Client: What does the starting design look like, and how does it sit? The target is YxiS from Jeotgalibacillus: MNQKEIEAYIIQKYQEDEQLMVRIFVEWCHENNLDPEKLYQEAYPAQPPNTLLKQLNAEREPFDMTVDAGTLINVLQIFGNDDLAHIVSVYANK

The binder is a nanobody, numbered sequentially along its chain: QVQLQESGGGLVQAGGSLRLSCAASGSLFKLFSYGWYRQAPGKEREFVAGISSNGGTNYADSVKGRFTISRDNAKNTVYLQMNSLKPEDTAVYYCAVVFVSRSVRLGRLVEPATYWGQGTQVTVSS

The predicted pose of the binder on its target:
């Protein structure tokens, strides 16, 4: 692959991985009877509603597996969502 | 937390075969992409093979036709079948969960950021 093709692949992979992170978060919330948009607002009260989160919450397709909180926290931290990861940890310990 | 454990390395003669295994923890194994990387002494770690959650594969040019990556979602395991081994394949081989995320240190998108295993040594003698 040339450099432009590599860059395009990386950008597309980032977008796919960001969507995966959000889907894992949404699924965990639903499994725990939590509203993902409310938890997002709790973590980021100064930010506007997250449009990707709103879209993927509305278009949710349930996983055929249970989402463990530890893995979700790791994935959120990989994308720099430390405040949301903290909120997840608080609710996971109830 | 995602944890990875590589196994299957060893000493083999040129032309021989080895199969590496990577056991992954957690219930989300089937959602993730995985890769094999290798690092020879004095060299940078380099990509060897990758497998996506839907089973799509890709390979470094140096291993195409000789190595095969696969996954078994029931066993939470990723494999690297290495055939026709050459002395230049000698390296420590690492399994990784592959995400592309932003690095605040670099201010741009970087290749991940991954949970790496401790690696398994592959030595190919002539």
């Amino acid at each position: 692959m040339n450099q432009k093709e590599i860059e395009a692949y990386i950008i597309q992979k980032y977008q796919e991985d960001e969507q995966l992170m959000v889907r894992i978060f949404v699924e965990w919330c639903h499994e725990n009877n939590l509203d993902p948009e409310k938890l997002y607002q709790e973590a980021y009260p100064a930010q506007p509603p997250n449009t990707l989160l709103k879209q993927l919450n509305a278009e949710r397709e349930p996983f055929d597996m249970t989402v463990d909180a530890g893995t979700l926290i790791n994935v959120l931290q990989i994308f720099g969502n430390d405040d949301l990861a903290h909120i997840v940890s608080v609710y996971a310990n109830k | 937390q995602v944890q990875l454990q590589e196994s299957g390395g060893g000493l083999v003669q040129a032309g021989g075969s080895l199969r590496l295994s990577c056991a992954a923890s957690g219930s989300l194994f089937k959602l993730f992409s995985y890769g094999w990387y290798r690092q020879a002494p004095g060299k940078e770690r380099e990509f060897v093979a990758g497998i996506s959650s839907n089973g799509g594969t890709n390979y470094a040019d140096s291993v195409k036709g000789r190595f095969t990556i696969s996954r078994d979602n029931a066993k939470n395991t990723v494999y690297l079948q290495m055939n026709s081994l050459k002395p230049e394949d000698t390296a420590v081989y690492y399994c990784a969960v592959v995400f592309v995320s932003r690095s605040v240190r670099l201010g741009r998108l970087v290749e991940p950021a991954t949970y790496w295993g401790q690696g398994t040594q592959v030595t190919v003698s002539s």

Consultant: All structures and outcomes here come from computation, with no experimental confirmation. In CDR1, the binder's Leu28, Leu31 and Phe32 cover a hydrophobic patch around the target's Leu20, Ile24 and Met65, while its Ser27 hydrogen-bonds to the adjoining loop. CDR3 lies across the target's helices, with Phe99 and Val100 on either side of the target's Asp17.

Client: What does Tyr115Phe do?

Consultant: The predicted effect is neutral, so the parent sequence stays. This CDR3 ring loses its hydrogen bond to the target's Asn74 but still rests against Asn74 and Ile78, suggesting the hydroxyl is dispensable.

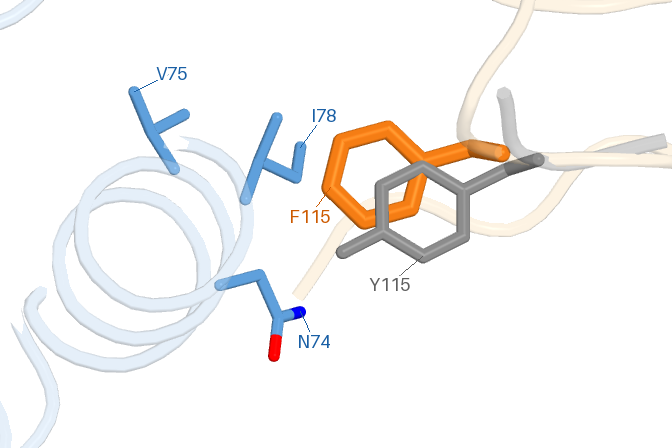
Tyr115Phe near the target's Asn74, Val75 and Ile78, with the old side chain gray, the new one orange and target residues blue. In every panel, a dashed line is a polar contact in that particular model; the text follows the consensus of the predictions, so the two can differ.

Client: And Ser27Arg with Phe99Val?

Consultant: The predicted effect is strongly negative, and the mutant cannot be placed reliably. In the parent sequence, Ser27 hydrogen-bonds to the target's Asp68 and Thr66 backbone, while Phe99 touches its Asp17, Val75, Ile78 and Phe79. Arginine may crowd the loop, or valine may underfill the hydrophobic patch.

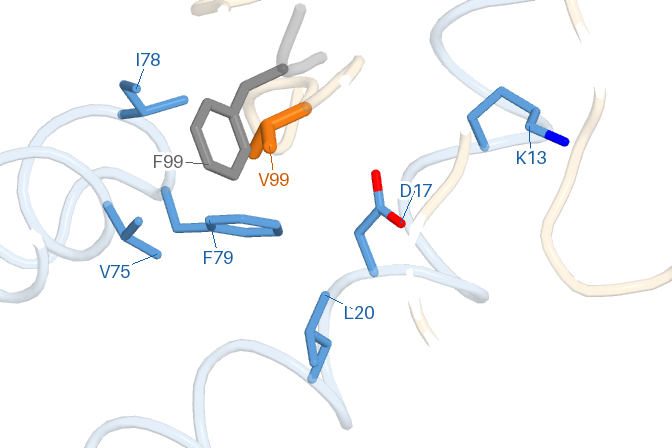
Phe99Val among the target's Asp17, Val75, Ile78 and Phe79.

Client: What about Ser27Tyr plus Phe32Ile?

Consultant: They are predicted to destabilize the complex greatly. Phe32 normally covers the target's Leu20, Ile24, Thr71 and Val75, and isoleucine may not span them. Tyrosine also replaces the small hydrogen-bonding serine. With the pose uncertain, either could be responsible.

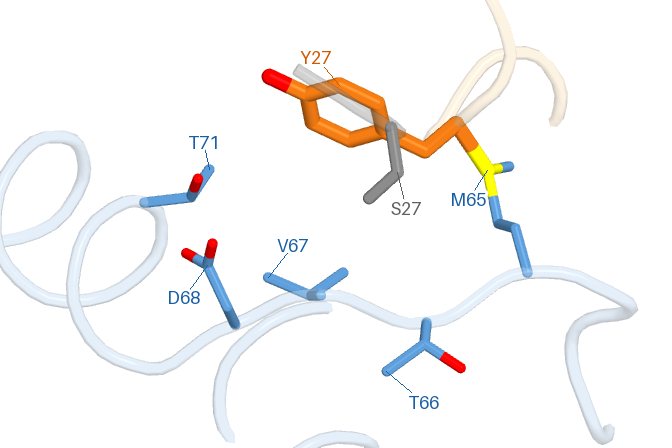
Ser27Tyr beside the target's Met65, Thr66 and Asp68.

Client: Suppose Phe99Val comes with Gly26Val?

Consultant: Again the predicted effect is strongly negative, with no dependable pose. Gly26 in CDR1 only grazes the target's Asp68, though valine could restrict the backbone there. Shrinking Phe99 is a recurring suspect, but the edit is not isolated.

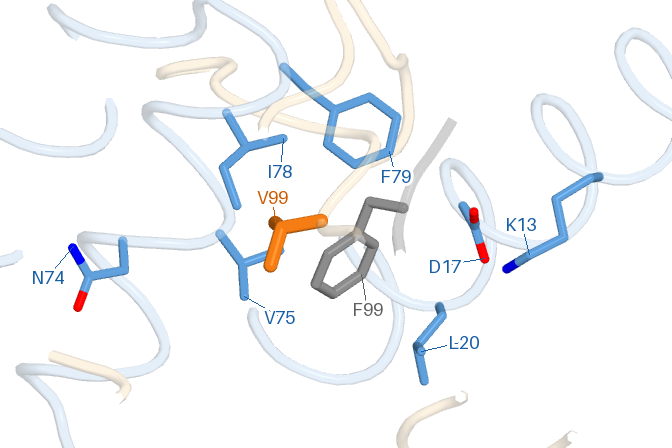
Phe99Val, laid onto the earlier design's pose, near the target's Val75, Ile78 and Phe79.

Client: How do Val100Ser and Arg102Ala fare?

Consultant: This mutant is predicted to destabilize the complex severely, leaving its placement unclear. Val100 lies against the target's Lys13 and Tyr14 and makes a backbone hydrogen bond to Asp17, whereas Arg102 only brushes Tyr14. Losing valine's nonpolar surface seems the likelier cause.

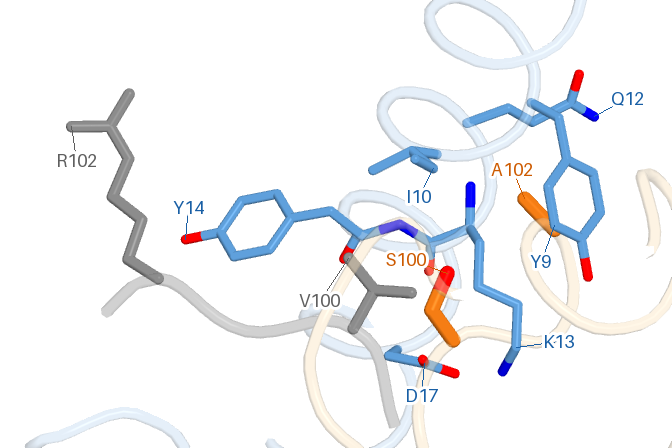
Val100Ser and Arg102Ala, laid onto the earlier design's pose, by the target's Lys13, Tyr14 and Asp17.

Client: And Ser101Ala together with Tyr115Phe?

Consultant: The predicted effect is positive, and this mutant becomes the parent sequence. Ala101 gives up serine's hydrogen bond to the target's Ile78 backbone but stays against Ile78 and Phe79. Phe115 now meets the target's Thr71 and Asn74, and the binder's Thr114 reaches Ile78, while Ser27 loses its bond to Asp68. Since Tyr115Phe alone is neutral, alanine probably helps by suiting its nonpolar neighbors, perhaps in concert with Phe115.

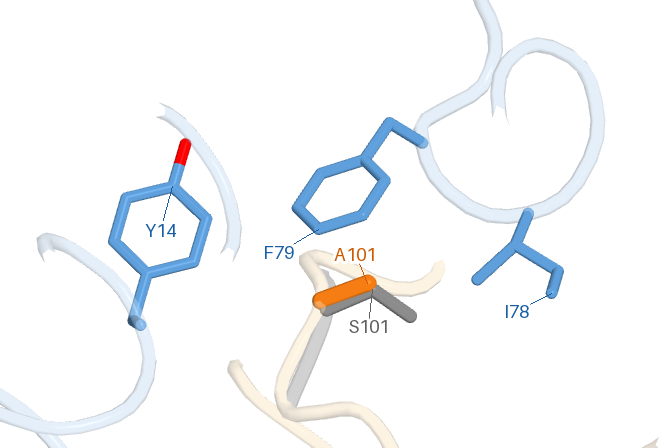
Ser101Ala next to the target's Tyr14, Ile78 and Phe79.

Client: What happens with Ser27Ala and Ser33Asn?

Consultant: The predicted effect is sharply negative, and no trustworthy pose emerges. Alanine lacks the hydroxyl that can bond to the target's Thr66 backbone. Ser33, also in CDR1, hydrogen-bonds to the target's Lys13, a geometry the longer asparagine may not reproduce.

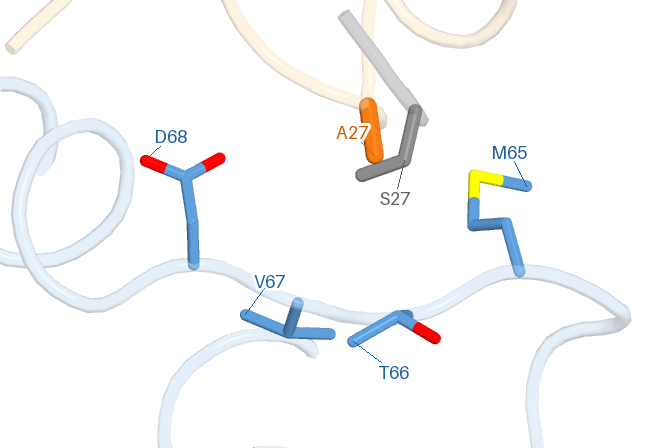
Ser27Ala beside the target's Met65, Thr66 and Asp68.

Client: What about Leu28Ile?

Consultant: It is predicted to destabilize the complex, though less drastically. Both side chains touch the target's Ile24, Met65, Val67 and Thr71, so the contacts do not explain the loss. Branching nearer the backbone may fit less comfortably.

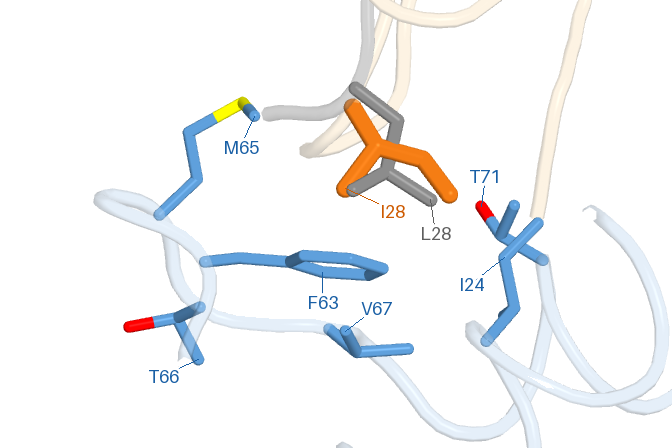
Leu28Ile among the target's Ile24, Met65, Val67 and Thr71.

Client: And Ser27Tyr paired with Val100Phe?

Consultant: A large negative effect is predicted, with the binder's position unresolved. Val100 now sits against the target's Ile10, Lys13 and Tyr14, where a ring may be too bulky. Tyrosine could equally disrupt the contacts Ser27 makes with the target's Met65 and Thr66.

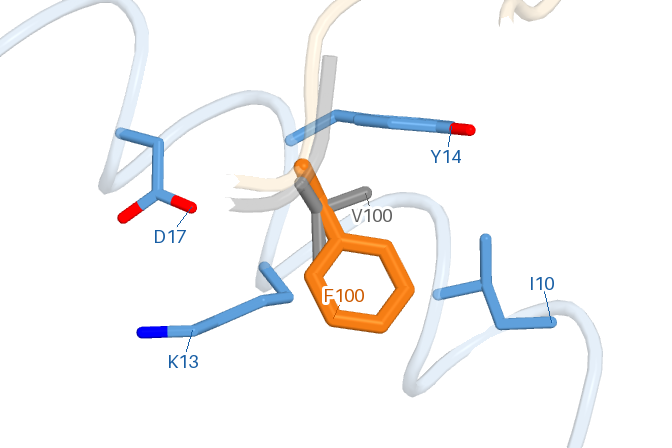
Val100Phe near the target's Ile10, Lys13, Tyr14 and Asp17.

Client: How about Val98Gln and Phe99Thr?

Consultant: These CDR3 edits are predicted to destabilize the complex heavily, and the pose is unreliable. Val98 has only slight contact with the target's Lys13 and Asp17. Threonine, smaller and more polar than phenylalanine, probably leaves the target's Val75, Ile78 and Phe79 poorly covered, though glutamine may contribute.

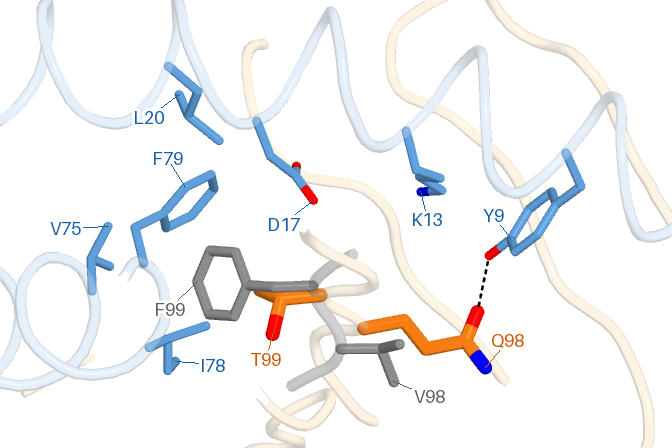
Val98Gln and Phe99Thr near the target's Lys13, Asp17, Ile78 and Phe79.

Client: What comes of Ser33His with Val98Tyr?

Consultant: The predicted effect is very negative, without a credible placement. Both edits put rings where small residues adjoin the target's Lys13, so crowding or loss of the Ser33 hydrogen bond is plausible.

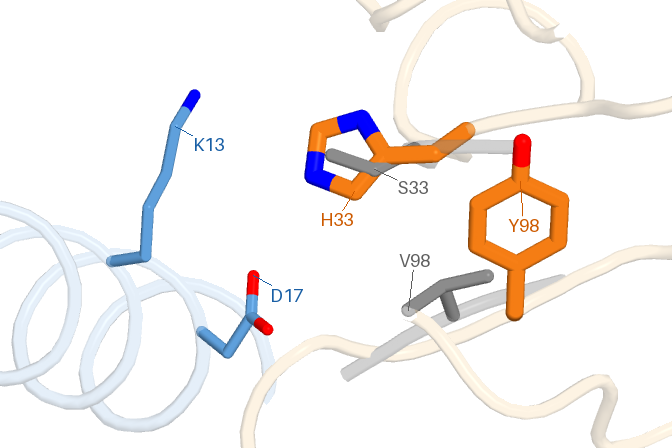
Ser33His and Val98Tyr by the target's Lys13 and Asp17.

Client: And Ser27Arg plus Phe32Ser?

Consultant: The pair is predicted to destabilize the complex greatly, leaving the pose in doubt. Serine removes the ring covering the target's Leu20, Ile24 and Thr71, while arginine may not preserve the bond to its Thr66 backbone.

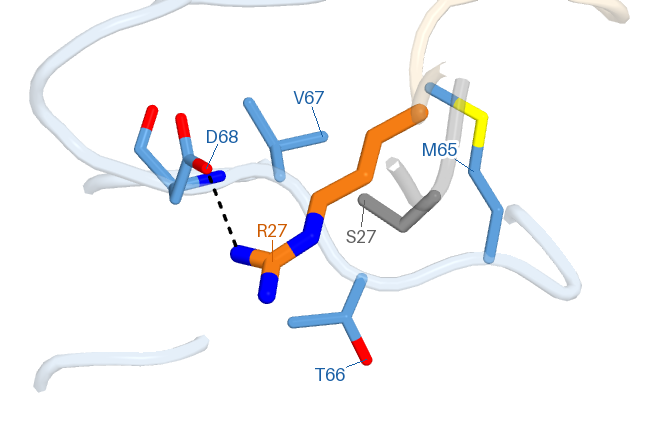
Ser27Arg alongside the target's Met65, Thr66 and Asp68.

Client: What does Phe32Thr do alone?

Consultant: Its predicted effect is strongly negative, and this single edit is enough to make the pose uncertain. The target's Leu20 and Ile24 appear to need a large hydrophobic partner, which also fits the mutants carrying isoleucine or serine here.

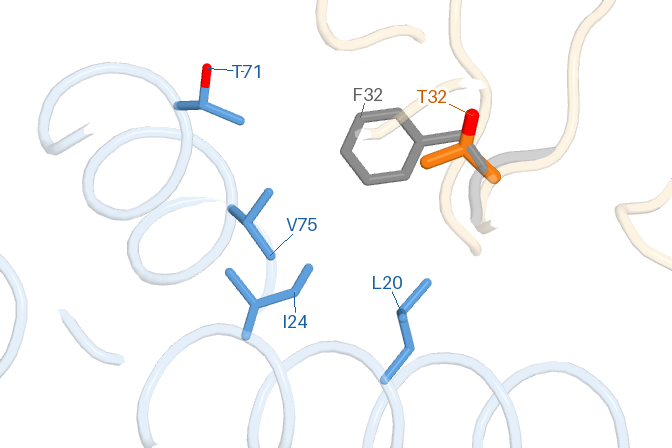
Phe32Thr facing the target's Leu20, Ile24, Thr71 and Val75.

Client: And Ser27Pro with Ser33Met?

Consultant: Here the predicted effect is steeply negative, with no settled pose. Both hydroxyls disappear, threatening the hydrogen bonds to the target's Thr66 and Lys13, and proline may reshape CDR1. Their separate effects are unknown.

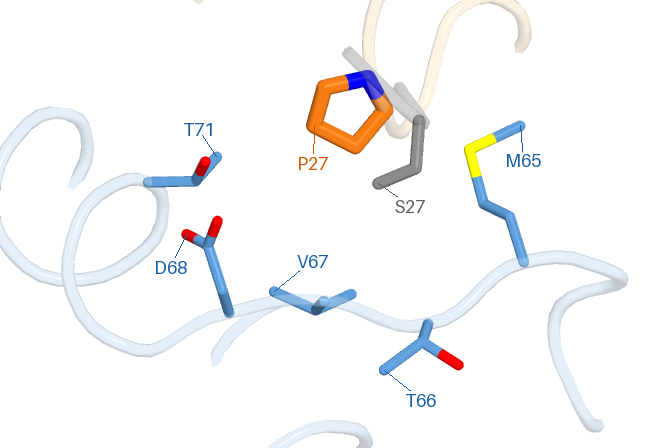
Ser27Pro beside the target's Met65, Thr66 and Asp68.

Client: What about Arg102Pro?

Consultant: It is predicted to stabilize the complex and is carried into the parent sequence. Where arginine only skims the target's Tyr14, proline nestles against it. The binder's Pro112 also gains contact with the target's Ile78, and its Thr114 hydrogen-bonds to Asn74. Proline may both complement the aromatic ring and hold CDR3 in a favorable shape.

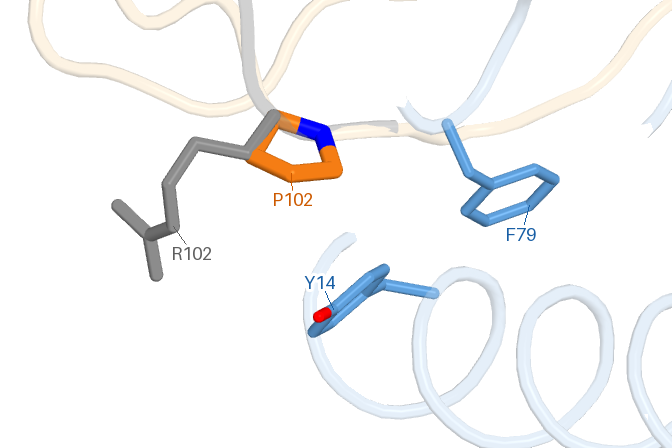
Arg102Pro near the target's Tyr14 and Phe79.

Client: How do Leu31Val and Ser52Thr turn out?

Consultant: The predicted effect is positive, so both join the parent sequence. Val31 keeps leucine's contact with the target's Leu20 but no longer reaches Phe63. In CDR2, Ser52 has no consistent target contact, and Thr52 just grazes the target's Tyr9 and Lys13. These contacts hardly explain the gain, and neither edit can be credited alone.

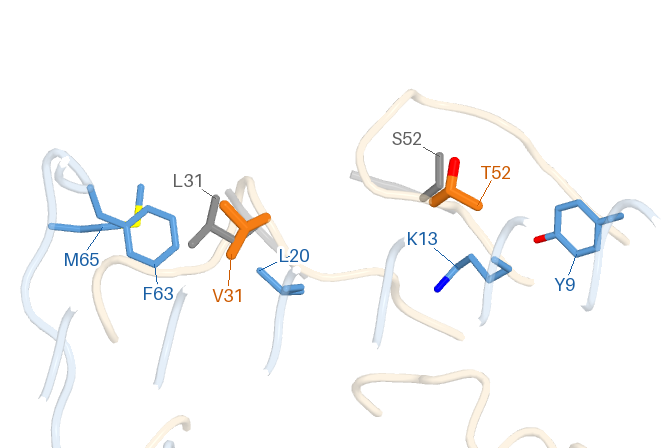
Leu31Val and Ser52Thr with the target's Tyr9, Lys13, Leu20 and Phe63.

Client: And Val100Ser combined with Leu109Phe?

Consultant: This mutant is predicted to destabilize the complex severely and cannot be positioned with confidence. Leu109 in CDR3 lies against the target's Ile10, Ile11 and Tyr14, adjoining the surface Val100 covers. Serine may again supply too little nonpolar contact, or phenylalanine too much bulk.

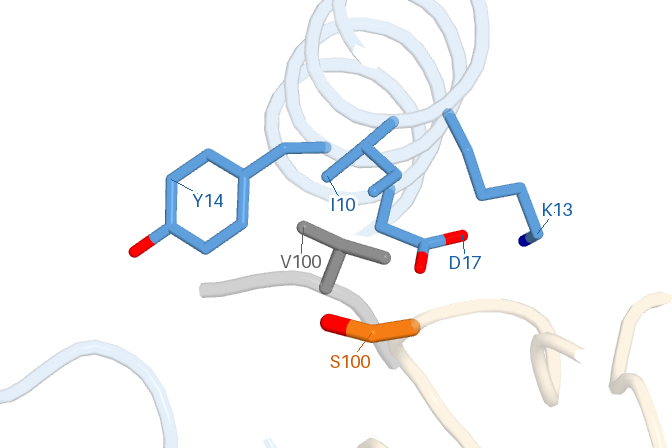
Val100Ser near the target's Ile10, Lys13, Tyr14 and Asp17.

Client: Which design is best overall?

Consultant: The one carrying Leu31Val, Ser52Thr, Ser101Ala, Arg102Pro and Tyr115Phe. It has a confidently modelled interface and is predicted to stabilize the complex greatly relative to the start: QVQLQESGGGLVQAGGSLRLSCAASGSLFKVFSYGWYRQAPGKEREFVAGITSNGGTNYADSVKGRFTISRDNAKNTVYLQMNSLKPEDTAVYYCAVVFVAPSVRLGRLVEPATFWGQGTQVTVSS

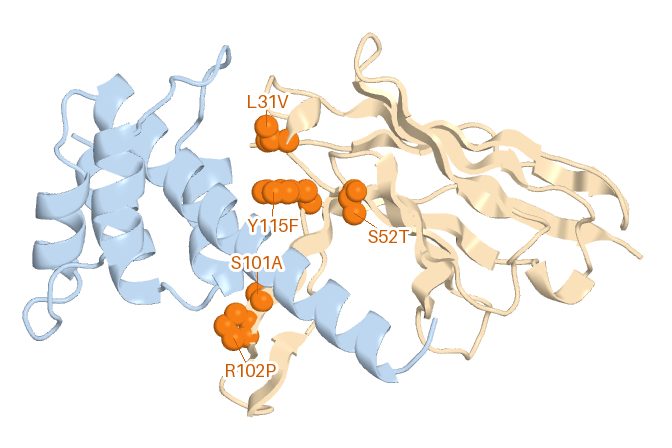
The final complex, with the target pale blue, the binder pale orange and side chains that differ from the start as orange spheres.

Client: So what does this target want from a binder?

Consultant: The predictions favor well-fitted hydrophobic side chains from CDR1 and CDR3. In CDR1, that means the large ring of Phe32 over the target's Leu20 and Ile24, and leucine rather than isoleucine at binder position 28, beside the target's Met65. In CDR3, they favor Phe99 on the target's Val75, Ile78 and Phe79, with compact Val100, Ala101 and Pro102 against its Tyr14 and Ile78 region, and Leu109 by its Ile10 and Ile11. The binder's Phe115 needs no hydroxyl.

They also favor keeping the binder's small hydrogen-bonding Ser27 and Ser33, facing the target's Thr66 backbone and Lys13. The edits to avoid are those that shrink Phe32 or Phe99, make Val100 polar or bulky, or replace those serines. Among these warnings, only the one for Phe32 rests on a single edit; the others are inferred from pairs.